Student: The target is an Arm DNA-binding domain-containing protein from Oxalobacteraceae: MPLTDTFVRQVKPSKPSGDKHADGSGMYLLLKPTGKYWRLDYRYLGVRKTLALGIYPDVSLAKARKRREEARTLIADGIAPGADKREKKLLQIAAATNTFEAAARQ

The starting binder is: SPEEEADLRALYVEGADDVVDRLAAKGFLSEKTLMRIYAFFQKNAGSPDFLEKFLAFMAQLAREAAQ

The two are predicted to dock like this:
């Protein structure tokens, strides 16, 4: 069954690894203790990939669906959605990982 | 714009979650520390200064782990 706004607002995770609740066409809500994440599973050049569409509540169900359709159009046109900007911004957070690992090994 | 700021915050929150997953998979995070991290996300994921807060929080955890 597709998701509803009420369900998305009220649902809580039951597993530390997260729960997936499908909305259709490869999109699902990933519930983790850290947040509610919109994800789209797709195939590109024969490889399974997952695209992040945003985080509830900043991205509503309606907006996540709109982003799903935009991504599906790009994929149908042979264009990989969203990869370059995301990688660069995540590198800033990777530094925090290295600092913590160094301290934890002491 | 507010939408661009929300998208950037989402990128930082998702990246921070990936960092936590990686540290947990390597065995660096106790259950107590994980509960503190989860509480941090629940309190701060909507905050416009999430990245600054996350880096400070992780630095504090690193200092405690070094003791």
């Amino acid at each position: 069954m597709p998701l509803t706004d009420t369900f998305v607002r009220q649902v809580k995770p039951s597993k530390p690894s997260g729960d997936k609740h499908a909305d259709g066409s490869g999109m699902y809500l990933l519930l983790k203790p850290t947040g509610k994440y919109w994800r789209l599973d797709y195939r590109y050049l024969g490889v399974r990939k997952t695209l992040a569409l945003g985080i509830y509540p900043d991205v509503s169900l309606a907006k996540a669906r709109k982003r799903r359709e935009e991504a599906r159009t790009l994929i149908a046109d042979g264009i990989a959605p969203g990869a370059d900007k995301r990688e660069k911004k995540l590198l800033q957070i990777a530094a925090a990982t290295n600092t913590f690992e160094a301290a934890a090994r002491q | 714009s507010p939408e661009e700021e929300a998208d950037l915050r989402a990128l930082y929150v998702e990246g921070a979650d990936d960092v936590v997953d990686r540290l947990a998979a390597k065995g660096f995070l106790s259950e107590k520390t994980l509960m503190r991290i989860y509480a941090f996300f629940q309190k701060n994921a909507g905050s416009p200064d999430f990245l600054e807060k996350f880096l400070a929080f992780m630095a504090q955890l690193a200092r405690e782990a070094a003791q």

All structures and binding outcomes here are computed predictions, not experimental measurements.

How does the mutant with binder replacements D7N/R9Y/L23I/F28E fare?

Tutor: The start, our reference, has no reliable placement on the target, so the old residues' contacts are unknown. The mutant is a poorer predicted binder. Its placement is also uncertain, leaving the loss unexplained.

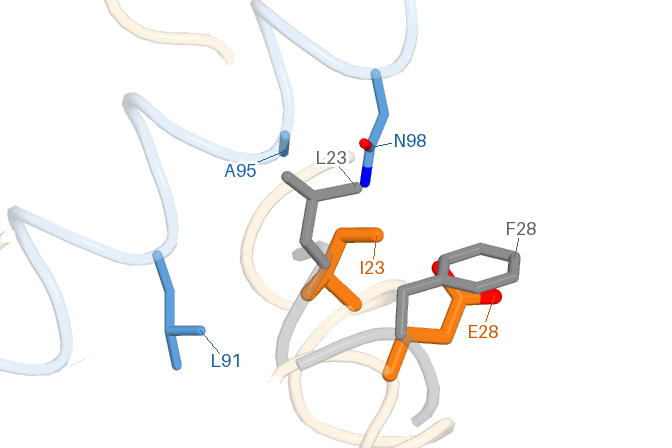
F28E and L23I near target L91, A95 and N98, with the old binder overlaid on the new pose, old side chains gray, new ones orange and target residues blue. Throughout, dashed lines are the polar contacts of just the one model drawn; the description keeps to bonds found in a majority of the models.

Student: What about Y12L, in helix 1?

Tutor: Y12 has no known partner. Trading its ring for leucine is inferior by the score, with no trustworthy contacts to say why.

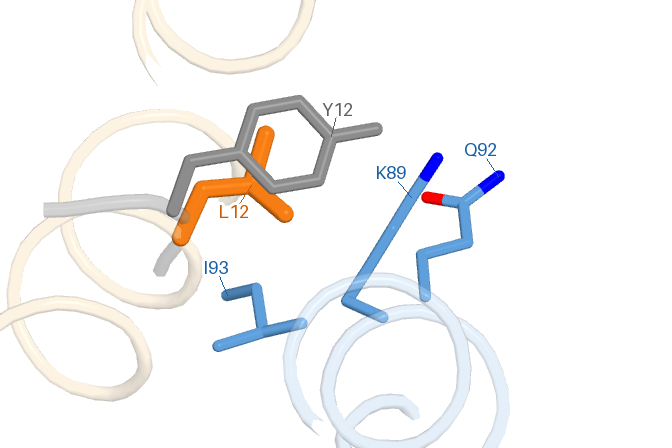
Y12L with target K89, Q92 and I93.

Student: And L11Y/V13F/L23T, along the same helix?

Tutor: The old contacts are again unknown. This is a poorer predicted binder, and adding two aromatic rings and a threonine leaves the docking unresolved.

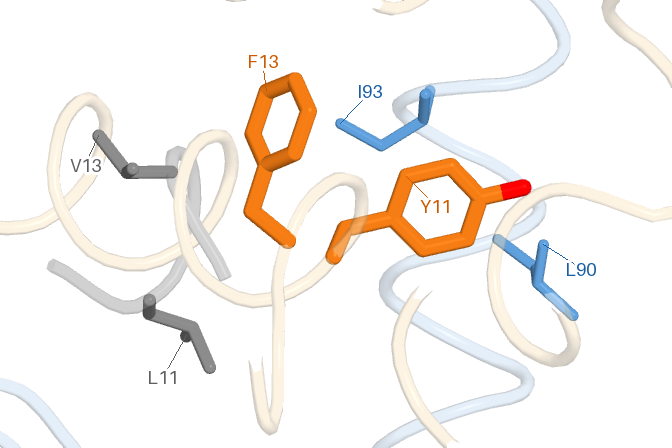
L11Y and V13F near target L90 and I93, overlaid on the new pose.

Student: F54V shrinks a side chain in helix 3. What follows?

Tutor: F54 has no assignable contact. Valine is inferior by the score. It might leave a hollow between the binder's helices, but no dependable complex shows this.

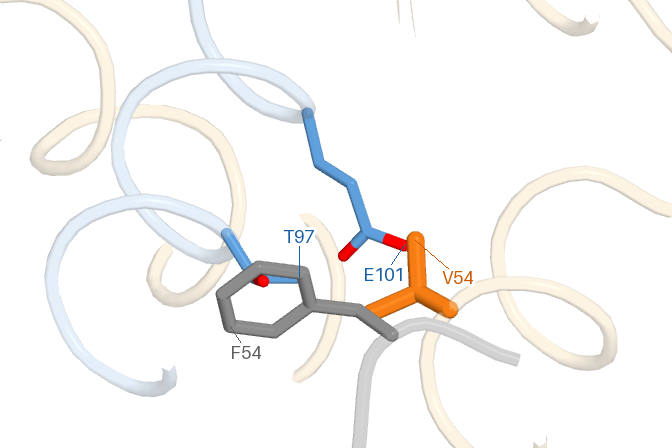
F54V near target T97 and E101, overlaid on the new pose.

Student: And F41Q, in helix 2?

Tutor: What F41 touches is uncertain too. Polar glutamine makes a poorer predicted binder, for no visible reason.

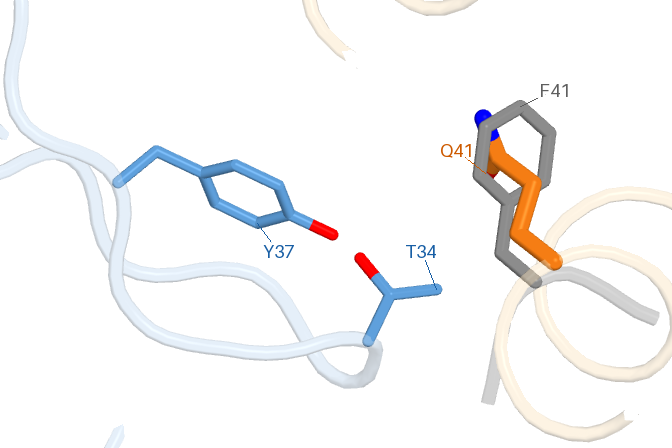
F41Q with target T34 and Y37.

Student: What does L8E/D17S/A45R do?

Tutor: None of the old residues has established contacts. The mutant is a better predicted binder and becomes the reference. It docks convincingly: E8 forms a salt bridge with target K89, S17 hydrogen-bonds to target K32, T34 and Y37, and loop residue R45 hydrogen-bonds to the backbone of target T34. These polar pairings probably fix the orientation, though no single replacement can take the credit.

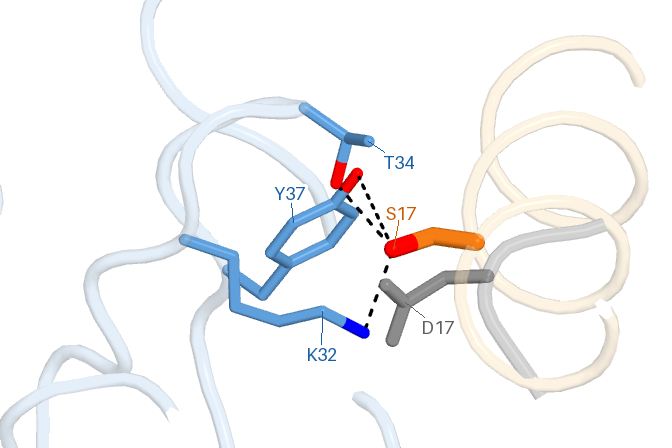
D17S with target K32, T34 and Y37.

Student: How about F28L, in a loop?

Tutor: F28 rests against target E101, A104 and R105. Leucine is superior by the score and is kept. It still meets target E101 and A104, while binder Y12 loses target I93. A smaller hydrophobic group may fit this helix more easily.

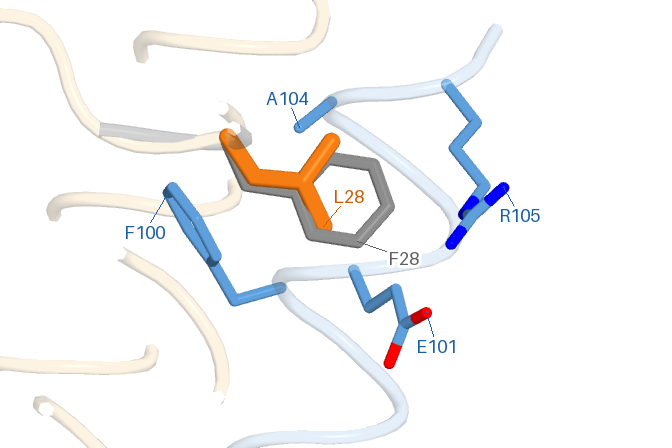
F28L with target F100, E101, A104 and R105.

Student: E14R reverses a charge. What happens?

Tutor: E14 lies against target Y37 and pairs with target R39. The mutant is a far poorer predicted binder and loses its defined placement, plausibly because arginine turns attraction to R39 into repulsion.

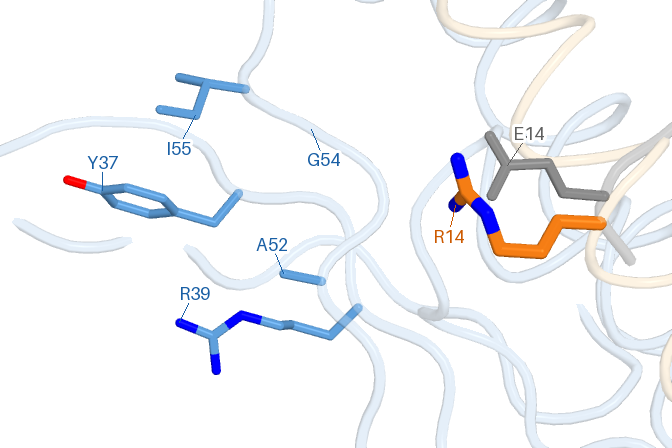
E14R with target Y37, R39 and I55.

Student: And E3N/Y12W/L28R/F41N?

Tutor: E3 forms salt bridges with target K63 and R67. Y12 touches target K89, L28 target E101 and A104, and F41 target T34. By the score this is far inferior, with no reliable docking. Removing a paired charge while altering three packing residues may undo too much, but their effects cannot be separated.

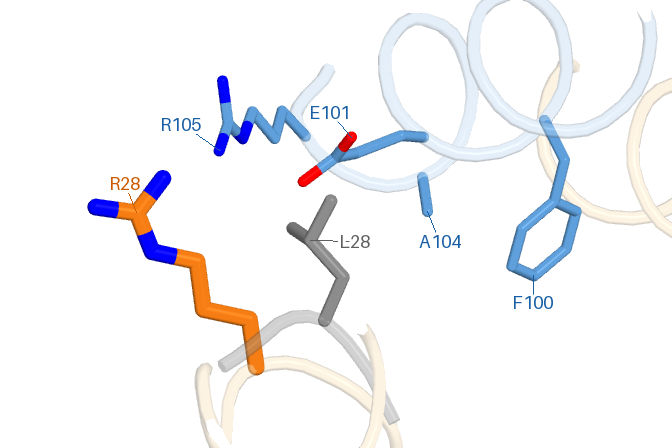
L28R with target F100, E101, A104 and R105.

Student: What about P2E/Y12L/G15A/D18E, all in helix 1?

Tutor: P2 has no lasting contact, Y12 meets target K89, G15 grazes target L90 and I93, and D18 pairs with target K32 and R39. The result is a better predicted binder and the new reference. E2 stays free, L12 retains target K89, A15 nestles against target K89 and L90, and E18 exchanges the salt bridges for packing against L90. Binder Q42 gains a hydrogen bond to the backbone of target P33.

Alanine may fill a gap and steady the helix, though nothing isolates it. Y12L alone is unfavorable in the starting binder, so either context matters or its companions compensate.

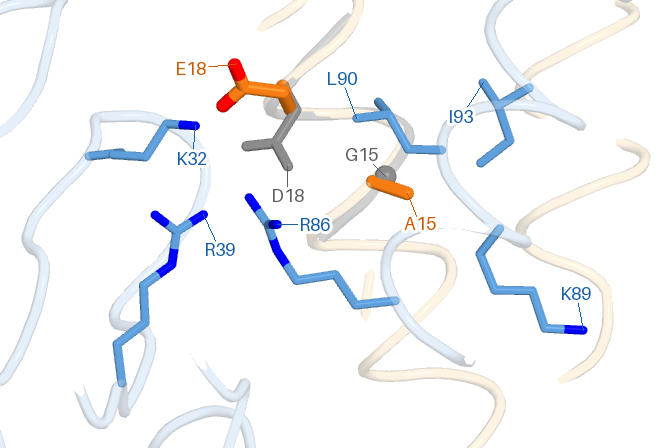
D18E and G15A with target K32, R39, K89 and L90.

Student: How does L11R fare?

Tutor: L11 leans on target R86. Arginine gives a far poorer predicted binder with no settled position, probably because it brings positive charge toward target K85, R86 and K89.

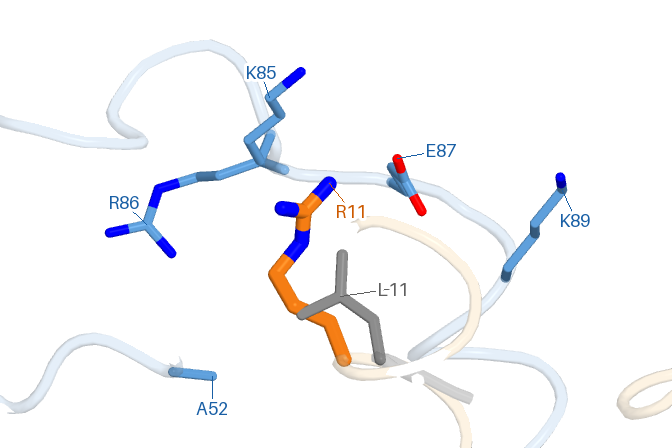
L11R with target K85, R86 and K89.

Student: And A16M/S17E/E18A/L55Y?

Tutor: A16 skims target I93, S17 hydrogen-bonds to target K32 and T34, E18 contacts target L90, and L55 target A96. The mutant is far inferior by the score and cannot be placed reliably. Crowding at 16, 17 or 55, or lost packing at 18, could each contribute.

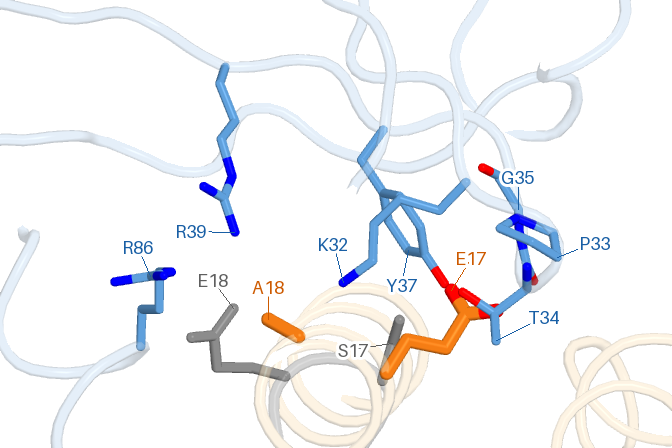
E18A and S17E near target K32, T34, R39 and R86, with the mutant overlaid on the earlier pose.

Student: What comes of E14L/R22Y/F54A?

Tutor: E14 engages target Y37 and R39, R22 touches target L90, and F54 target I93. This is a far poorer predicted binder, its docking uncertain. As with E14R, the acid facing R39 is gone, although losing the F54 ring or changing R22 may matter too.

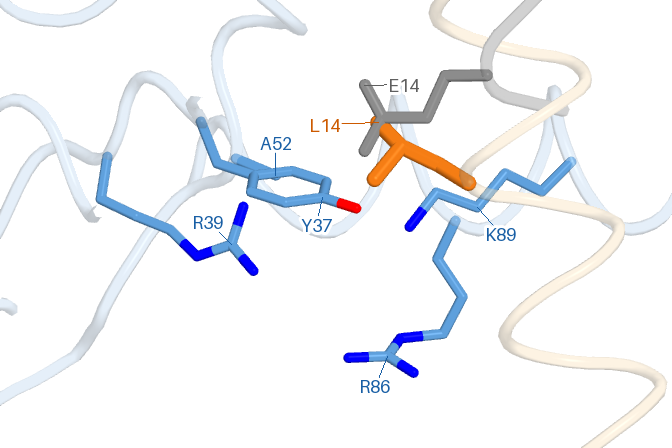
E14L with target Y37, R39 and A52.

Student: And S17D/Y38F/A62G?

Tutor: S17 hydrogen-bonds to target K32 and T34, Y38 covers target P33 and T34, and A62 meets target F100. By the score, the mutant is far inferior. Yet D17 forms a salt bridge with K32 and still bonds to T34, F38 keeps both partners, and binder E14 gains target I55. G62 only brushes target F100 and A103. Glycine may loosen helix 3, but the contacts hardly explain so large a drop.

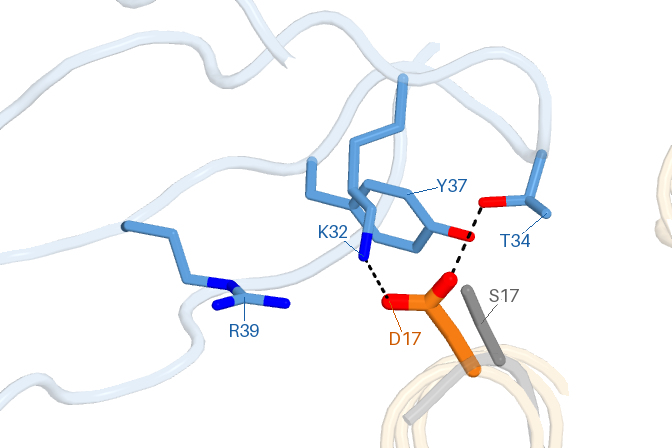
S17D with target K32, T34, Y37 and R39.

Student: What does E8R do?

Tutor: E8 holds a salt bridge with target K89. Reversing its charge makes a far poorer predicted binder. R8 finds no stable partner, binder E18 loses target L90, and binder Q42 loses target P33. Repulsion from K89 may shift the wider interface.

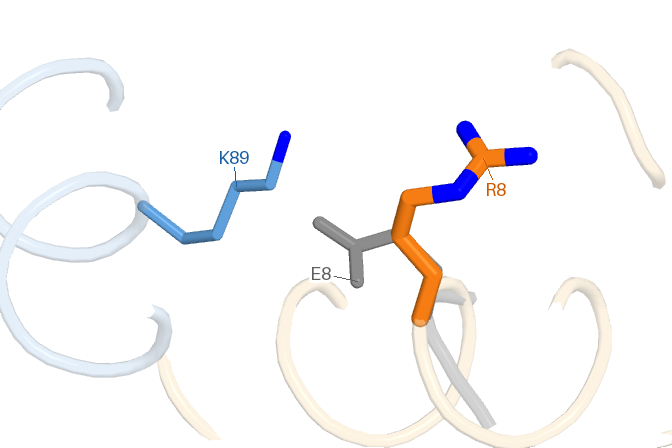
E8R with target K89.

Student: And L55K, in helix 3?

Tutor: L55 sits against target A96. The mutant is superior by the score and becomes the reference. K55 scarcely reaches A96, but binder L11 gains target K89, and binder A15 and A16 gain target I93. Binder R22 and L51 release target L90 and I93, respectively. The benefit may be indirect, with helix 1 settling more snugly.

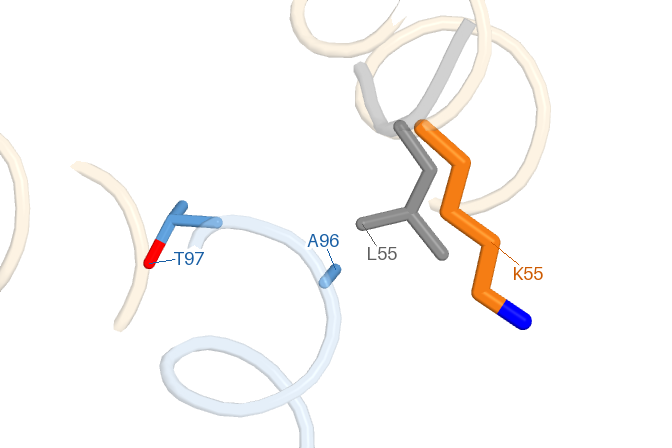
L55K with target A96 and T97.

Student: How about L11N?

Tutor: L11 now lies along target K85 and K89. Asparagine yields a poorer predicted binder. N11 touches target R86 instead, and binder A15 loses target I93. Together with L11R, this suggests that the carbon stems of these basic residues prefer a hydrophobic neighbor.

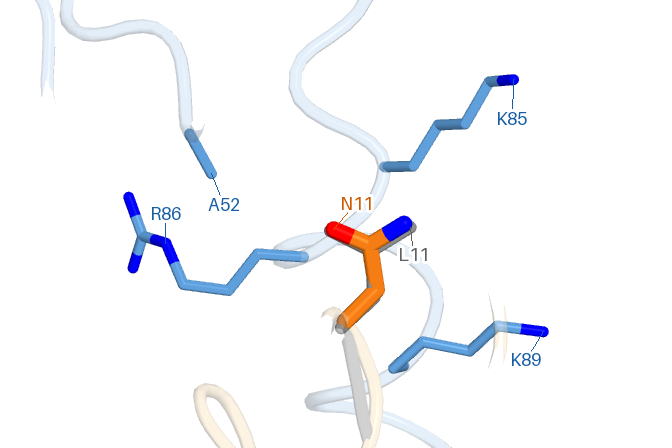
L11N with target K85, R86 and K89.

Student: And E8Q/A10W/L12I/L61F?

Tutor: E8 pairs with target K89, A10 touches target I55, L12 target K89 and I93, and L61 target F100. The combination is far inferior by the score. W10 spreads across target A52 through I55 and F61 keeps F100, but Q8 offers K89 only a hydrogen bond and I12 loses I93. Binder L11, A15 and A62 also shed contacts. Weaker charge pairing or wedging by tryptophan may outweigh the added surface.

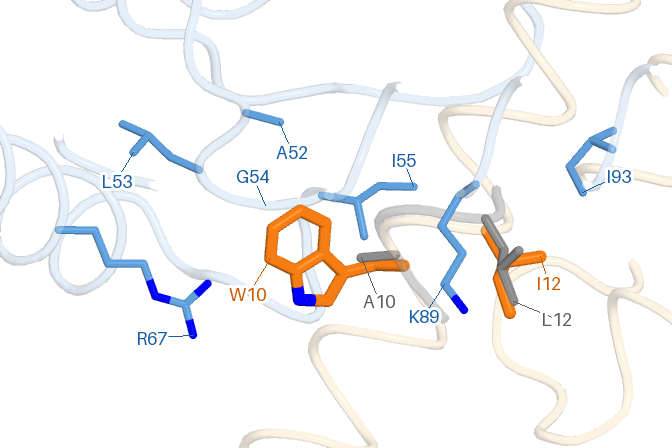
A10W and L12I with target A52, I55, K89 and I93.

Student: What about E8R/L51M/K55T?

Tutor: E8 pairs with target K89, while L51 grazes target Q92 and I93, and K55 target A96. This mutant is a far poorer predicted binder. M51 packs more closely and T55 stays marginal, but R8 has no steady partner and binder L11 loses K89. The charge reversal is the likeliest cause, since it is also costly alone.

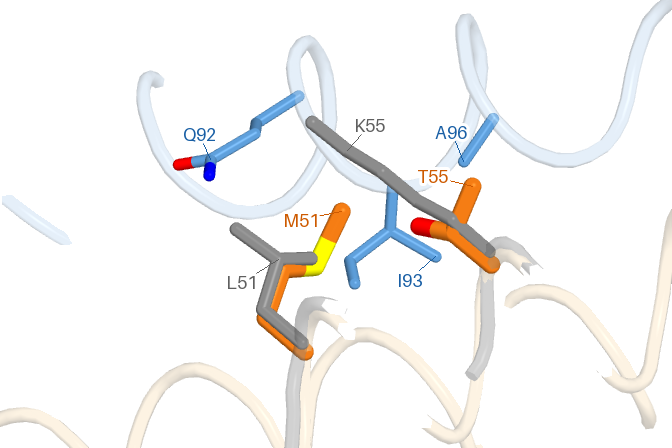
L51M and K55T with target Q92, I93 and A96.

Student: Which design is best overall?

Tutor: The reference carrying P2E/L8E/Y12L/G15A/D17S/D18E/F28L/A45R/L55K, a far better predicted binder than the start: SEEEEADERALLVEAASEVVDRLAAKGLLSEKTLMRIYAFFQKNRGSPDFLEKFKAFMAQLAREAAQ

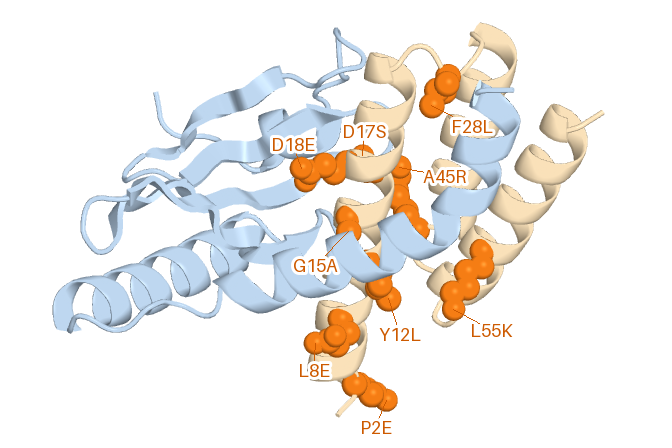
The final complex, with the target pale blue, the binder pale orange and side chains differing from the start as orange spheres.

Student: What does this target want from a binder?

Tutor: The predictions favor acids along helix 1 facing the target's basic residues. The best supported are E8, opposite target K89, and E14, opposite target R39. In the final model, E3 also pairs with target K63 and R67, and E18 with target R39 and R86.

They also favor compact hydrophobic side chains at binder positions 11, 12, 15 and 16, against the target helix from K85 to I93, and leucine at 28, near target A104. Binder F54, M58, L61 and A62 extend the packing from target I93 to F100. Small, polar S17 and long R45 hydrogen-bond to the target's T34 loop, though neither is tested alone.

The predictions argue against positive charge at 8, 11 or 14 and against a polar residue at 11. Extra packing elsewhere does not rescue the mutants that give up the salt bridge to target K89.